# Design review of a minibinder against SufBD

The binder covered a mostly helical face of a SufBD protein from Eubacteriales, where exposed hydrophobic side chains lay among polar loops and basic residues. The target sequence may represent just one domain of that protein. All structures and binding effects here were predicted by computer, and none was measured.

Target sequence: MEDLDQLVANLTAPVNKVGCGAMRELEAIAQTSDQVYPYFDHFLALLDHPNSLVRNRALTLAAQNARWDGEGKLDRDLDRYLAHINDEKPITARQCIQNLSHILAAKPHLAPKIREALEGADFTRYPDSMAPLLQRDAIKILKQIDAISEIDRNEQ

Starting binder, 89 residues: MEEFLDDLDEKQKKILYKLISKAEKILEKVAKKKGISEENYEKGKKWVKSFVYYSFEYFTEFNDEEEMIEEVLANVERSADDMLELLEQ

Backbone model:
Amino acid sequence: MEDLDQLVANLTAPVNKVGCGAMRELEAIAQTSDQVYPYFDHFLALLDHPNSLVRNRALTLAAQNARWDGEGKLDRDLDRYLAHINDEKPITARQCIQNLSHILAAKPHLAPKIREALEGADFTRYPDSMAPLLQRDAIKILKQIDAISEIDRNEQ
Amino acid sequence: MEEFLDDLDEKQKKILYKLISKAEKILEKVAKKKGISEENYEKGKKWVKSFVYYSFEYFTEFNDEEEMIEEVLANVERSADDMLELLEQ
Repeated sequence: MEDLDQLVANLTAPVNKVGCGAMRELEAIAQTSDQVYPYFDHFLALLDHPNSLVRNRALTLAAQNARWDGEGKLDRDLDRYLAHINDEKPITARQCIQNLSHILAAKPHLAPKIREALEGADFTRYPDSMAPLLQRDAIKILKQIDAISEIDRNEQ
Repeated sequence: MEEFLDDLDEKQKKILYKLISKAEKILEKVAKKKGISEENYEKGKKWVKSFVYYSFEYFTEFNDEEEMIEEVLANVERSADDMLELLEQ
């Protein structure tokens, strides 16, 4: 097993290959165990990082570890996560929106707040080459939220 | 598009043109598989050029050249279906 402290430190490494590799290793561990979850507050802190690639890693790791977040750390800081729906960088905003799929799977009770954030987003702030893709990403998540509501109604 | 080119040095322009050419080939494969109209394929080619520009800018700051090229093309591959489907709607 890799040294988890070192992998987490590498998330902000100056060489992107190192940071991206660390994210992928931490992501793989999170698929089968809660060993990475003790670093959850660190991932939330990285959401505000000036480097958009670091923000991408933070968004991904927070979303992937939502399944282990029994303490509700993501619930507490959800507004900080959702702010990146309107991230300065459109590719980062897309990552934020796409990762909501993992959050919804783990924490369907967050759906009303996620819906509100997506419906309130103004994607016209982004270039014409990006804005329709963000809108499509948002629509896919909104459909996932609708499907959760339909399943709940049918299970009674 | 021409305005964005004015900000790039000659090496960057060469890389960008190569990326656009490769991205157009990716788009062509998806368009052929999905049976996309010629009109919407031509619109898609215009779209993918601008998309490559923003992807290039996004990945250039913190990636070496080889990694940036790989990331831009992967991003095109993930987005091409969405672009062509939106154009067909």

At the outset, the binder's third helix ran from target residues P127 to L133, across I91, to L53. Its fourth helix faced the target's R94 and R136 at one end and N16 and K17 at the other. Each variant was compared with the parent sequence, meaning the best design up to that point.

1. The first swap was D to N at position 64, a binder loop residue with no lasting target contact. Compared with the parent sequence, it produced equivalent predicted binding. N64 was just as uninvolved, so the charge there probably mattered little, and the swap was not kept.

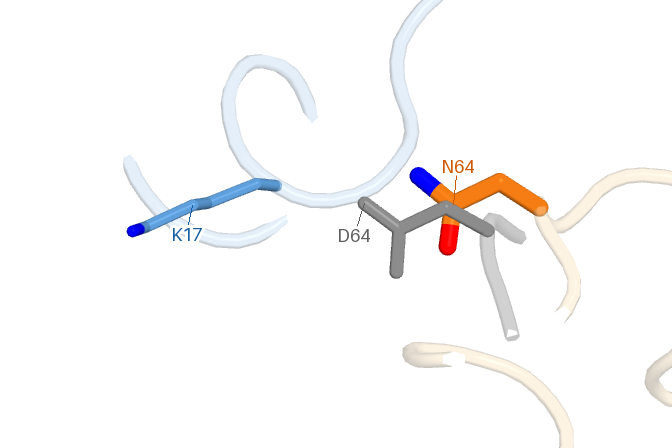
D to N at position 64 near target K17, with the old side chain in gray, the new one in orange and target residues in blue. Only one of the repeated predictions is pictured each time, with dashes for its possible hydrogen bonds; some don't hold up in repeat predictions, and the text doesn't count them.

2. W to Q at position 47 replaced a third-helix ring that hydrogen-bonded to the backbone of target S129 and lay against S129, P132 and L133. In terms of predicted binding, this was a step backward. Q47 touched only S129, without the hydrogen bond, and binder Y54 lost target M130. The flexible amide apparently could not supply the ring's combination of broad surface and well-placed donor, so W47 stayed.

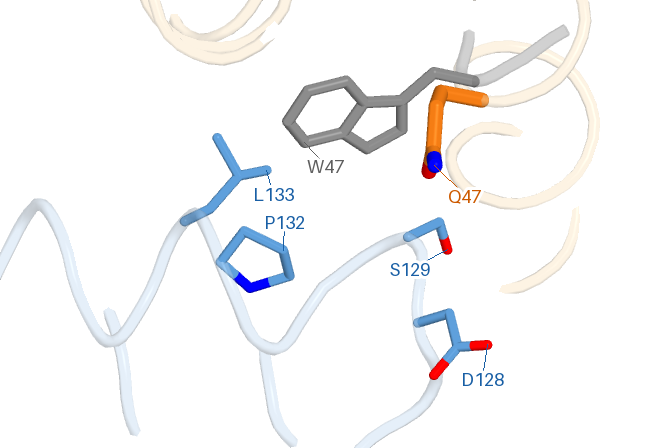
W to Q at position 47, with target S129, P132 and L133.

3. E to Y at position 67, in the fourth helix, changed a residue that hydrogen-bonded to target N16 and touched K17. Where this swap was made, modelled affinity was preserved. Y67 rested against N16, K17 and C20, but both it and binder N63 lacked the earlier hydrogen bonds to N16. Added packing may have offset the polar losses, and the parent sequence stood.

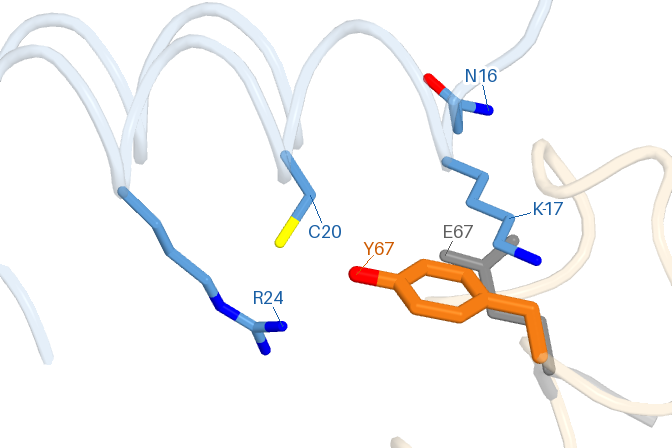
E to Y at position 67, with target N16, K17 and C20.

4. Y to D at position 54 exchanged a third-helix ring that sat against target P127 and M130. Relative to the parent sequence, the variant was predicted to bind far better. D54 kept P127 and added a hydrogen bond to S129, suggesting that a short acceptor suited this loop better than a bulky ring. Elsewhere, binder N75 reached target I91 and E67 bonded to the backbone of N16, although some contacts were lost, including the bond from binder Y58 to target T92. This variant became the parent sequence.

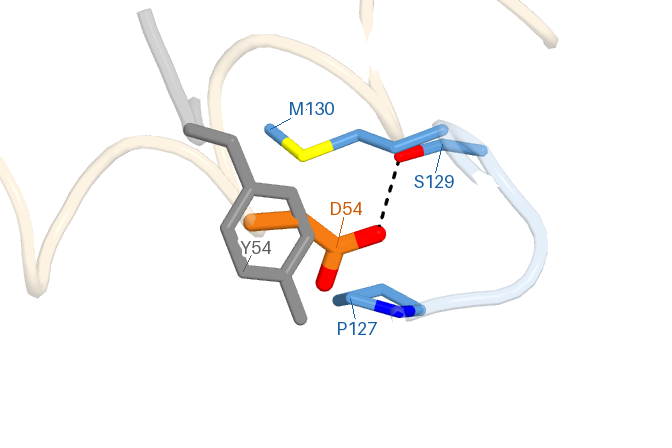
Y to D at position 54, with target P127, S129 and M130.

5. L to I at position 86 altered a residue late in the fourth helix that leaned on target R136. With this swap, computed affinity stayed where it was. I86 touched P132 as well as R136, but the two similarly sized hydrophobic side chains seemed interchangeable. L86 remained.

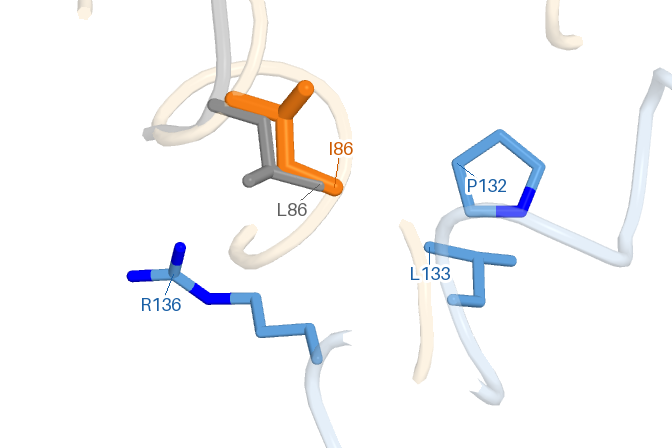
L to I at position 86, with target P132 and R136.

6. S to N at position 55, in the third helix, lengthened a side chain that only grazed target M130. Against the parent sequence, it produced tighter predicted binding. N55 reached target I91, while binder Y58, E67 and M83 gained contacts with target S52, the K17 backbone and P132, respectively. Binder W47 lost P132 and L133, and F51 also lost L133. The extra reach toward I91 may have reseated the binder more favorably. N55 joined D54 in the parent sequence.

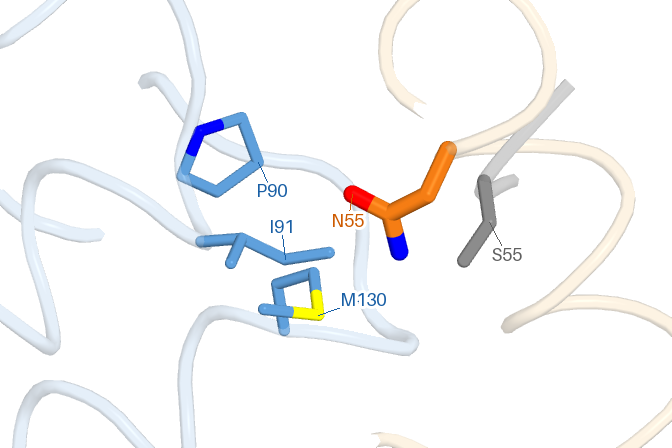
S to N at position 55, with target I91 and M130.

7. W to F at position 47 changed the ring that now touched only target S129, still hydrogen-bonding to its backbone. For predicted binding, this was a large step backward. F47 stayed against S129 but had no donor to offer, and binder M83 lost target P132. New contacts from binder F51 to target L133 and from D82 to K140 did not compensate. An aromatic ring alone was evidently insufficient, and the swap was dropped.

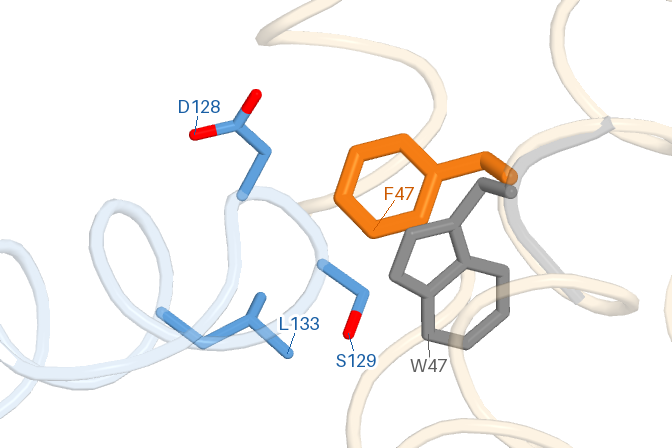
W to F at position 47, with target S129 and L133.

8. F to E at position 62 put a charge in the loop after the third helix, where the ring had rested on target N16 and L53. The binder's modelled affinity was preserved. E62 gave up L53 but still touched N16 and hydrogen-bonded to its backbone, plausibly an even trade of hydrophobic for polar contact. The parent sequence kept F62.

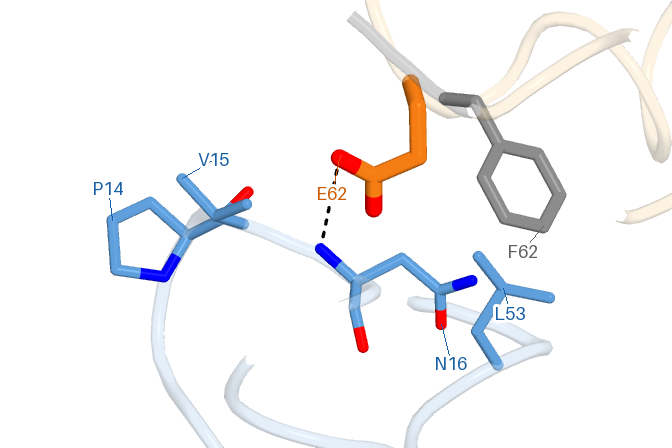
F to E at position 62, with target N16 and L53.

9. L to I at position 86 was tried again, now with N55 present and L86 touching both target P132 and R136. The variant was expected to bind about the same as the parent sequence. I86 held both contacts, which again suggested that the branching of this side chain was unimportant. It was not adopted.

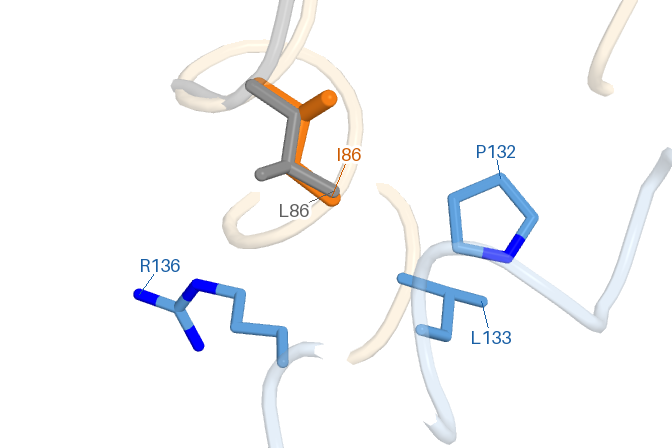
L to I at position 86 in the binder carrying N55, with target P132 and R136.

10. E to D at position 85 shortened a fourth-helix acid that formed a salt bridge with target R136. Predicted affinity stayed where it was. D85 kept the bridge, perhaps because the long, flexible target side chain could meet either acid. Binder E61 lost its packing against target S52 and E67 its bond to K17, at no apparent net cost. E85 was retained.

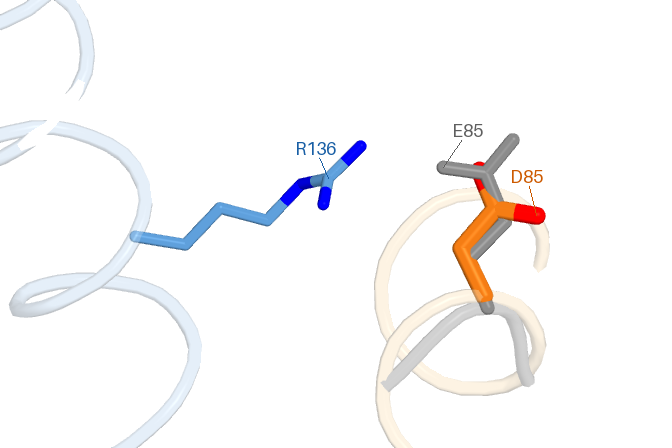
E to D at position 85, with target R136.

11. Y to E at position 17 changed a second-helix residue with no persistent target contact. It produced computed binding equivalent to that of the parent sequence. E17 also stayed clear of the target, which probably explained the tolerance, although binder E57 gained contact with target K89 and E70 formed a salt bridge with target K17. The swap was left out.

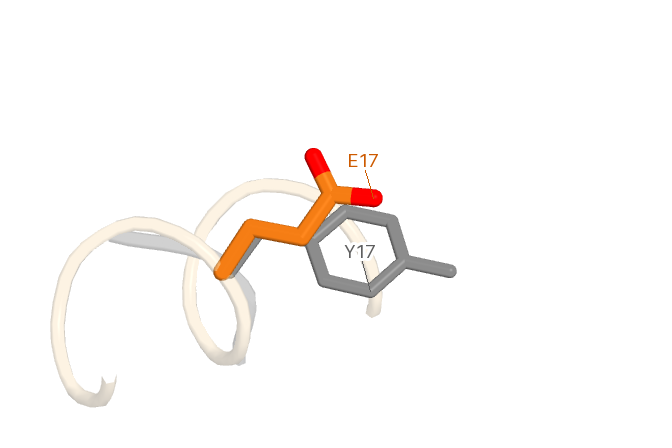
Y to E at position 17, with no target residue close enough to show.

12. D to W at position 54 replaced the acid that touched target P127 and hydrogen-bonded to S129. In predicted binding, this was a major step backward. W54 kept only P127. Binder W47 and F51 regained packing around target L133, but farther along the helix Y58 lost its bond to target N56, F59 lost I91, and E61 lost its bond to the S52 backbone. As with Y54, a large ring seemed a poor substitute for a compact acceptor, so D54 stayed.

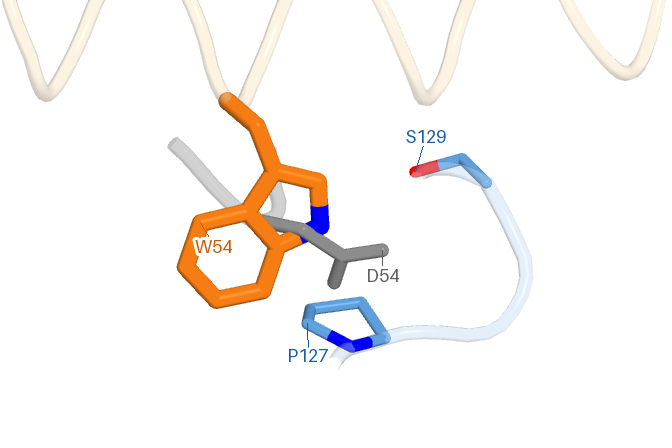
D to W at position 54, with target P127 and S129.

13. V to A at position 76 trimmed a fourth-helix residue that did not steadily engage the target. Where this swap was made, expected affinity was preserved. A76 made no regular contact either, and the binder apparently tolerated the smaller side chain. The parent sequence was unchanged.

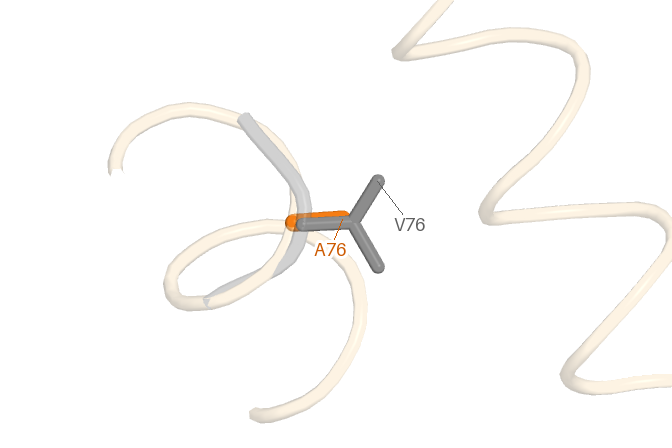
V to A at position 76, with no target residue within drawing range.

14. E to Q at position 57 neutralized a third-helix acid that just brushed target K89. Relative to the parent sequence, the model indicated weaker binding. Q57 had no stable target contact, binder N55 lost target I91, and Y58 lost S52 and L53, despite gains for F51 at S129 and E70 at K17. Attraction to the positive K89 may have helped position the helix, though so faint a contact left that explanation uncertain. E57 was kept.

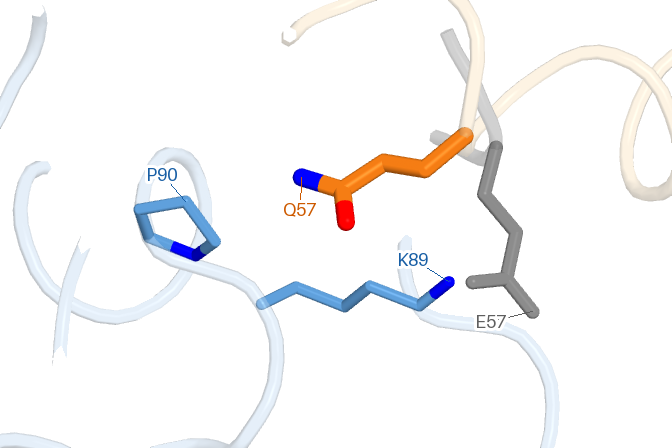
E to Q at position 57, with target K89 and P90.

15. N to Q at position 75 extended a fourth-helix amide that lay against target I91. With this swap, modelled affinity held level. Q75 still touched I91, and binder R78 gained a hydrogen bond to target Q98 without evident benefit. Either amide length appeared to fit, and N75 remained.

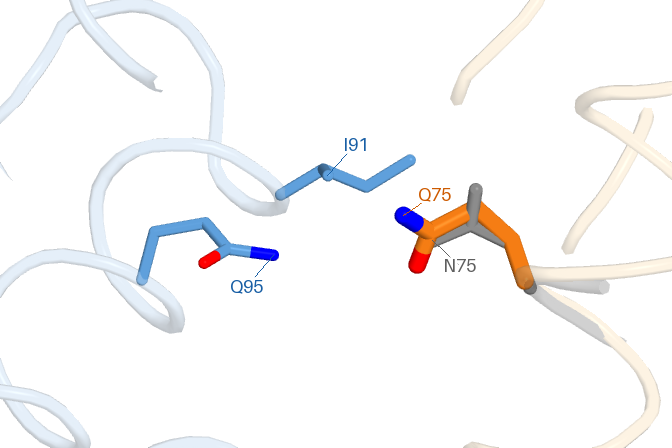
N to Q at position 75, with target I91 and Q95.

16. W to T at position 47 put a small, branched side chain in place of the ring bonded to the backbone of target S129. It produced much looser predicted binding than the parent sequence. T47 scarcely reached S129, and binder M83 lost target P132, with the same gains at L133 and K140 seen for F47. Its hydroxyl probably sat too close to the helix to make the bond, and the swap was discarded.

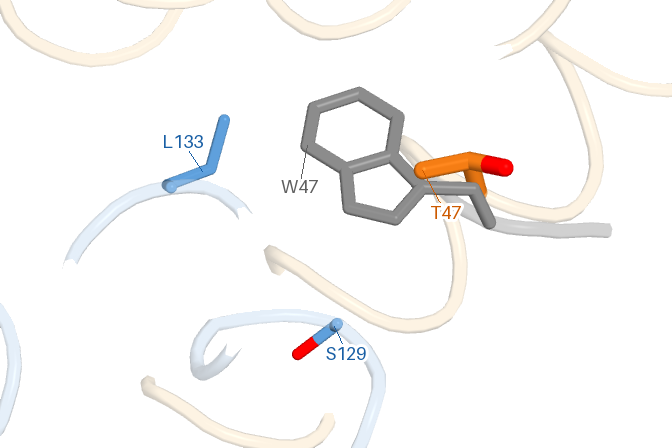
W to T at position 47, with target S129 and L133.

17. W to Y at position 47 offered a different ring and donor where W47 had touched target S129 and bonded to its backbone. In terms of predicted binding, it was a step backward. Y47 kept both interactions and cost less than F47 or T47, consistent with the bond being valuable. However, binder E61 lost packing on target S52 and M83 lost P132, while N55 gained M130 and D82 bridged to K140. The different ring geometry may have shifted the fit, and W47 stayed.

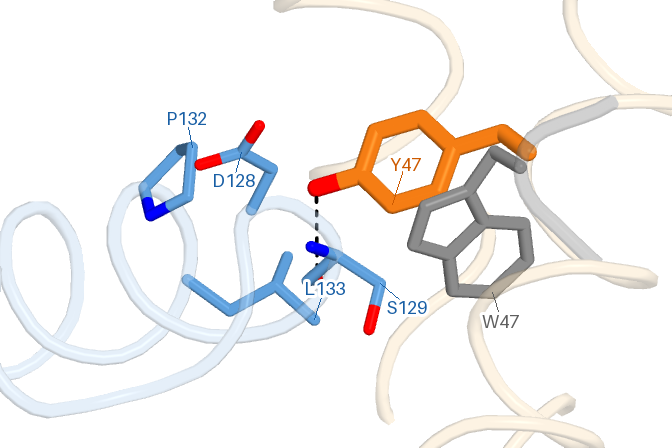
W to Y at position 47, with target S129, P132 and L133.

The best design overall was variant 6, carrying Y to D at position 54 and S to N at position 55. It was predicted to bind far better than the starting binder, and its interface was modelled with confidence.

Final sequence: MEEFLDDLDEKQKKILYKLISKAEKILEKVAKKKGISEENYEKGKKWVKSFVYDNFEYFTEFNDEEEMIEEVLANVERSADDMLELLEQ

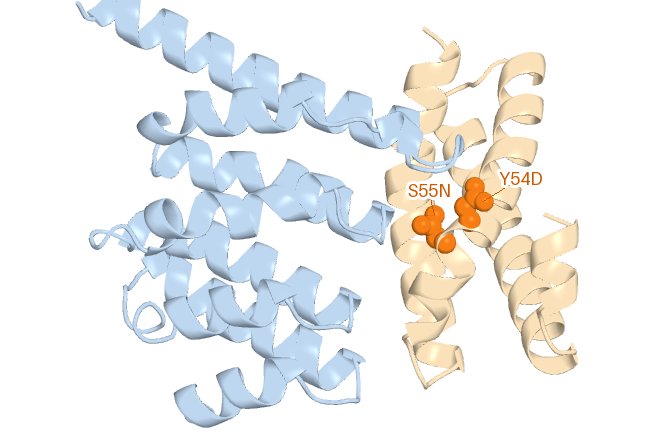
The final complex, with the target in pale blue, the binder in pale orange and the changed side chains at positions 54 and 55 as orange spheres.

The predictions favored a binder that gripped target S129 from two positions, with W47 donating a hydrogen bond to its backbone and the short acid D54 accepting one. They also favored N over S at position 55, beside target I91, and an acid at position 57 near K89.

Other binder residues carried the modelled interface without being varied. F51, F59 and M83 supplied hydrophobic contact with target M130, I91 and the P132 and L133 pair, respectively. Y58 spanned target S52, L53, K89 and I91 while bonding to N56, and E61 bonded to S52. S79 bonded to target R94, and D82 bridged R94 and R136, though it lay near the like-charged D137.

Either acid served at binder position 85, either amide at 75, and L or I at 86, while the swaps at 17, 62, 64, 67 and 76 made little computed difference. The predictions argued against replacing W47, even with another aromatic, against large rings at position 54, and against neutralizing E57.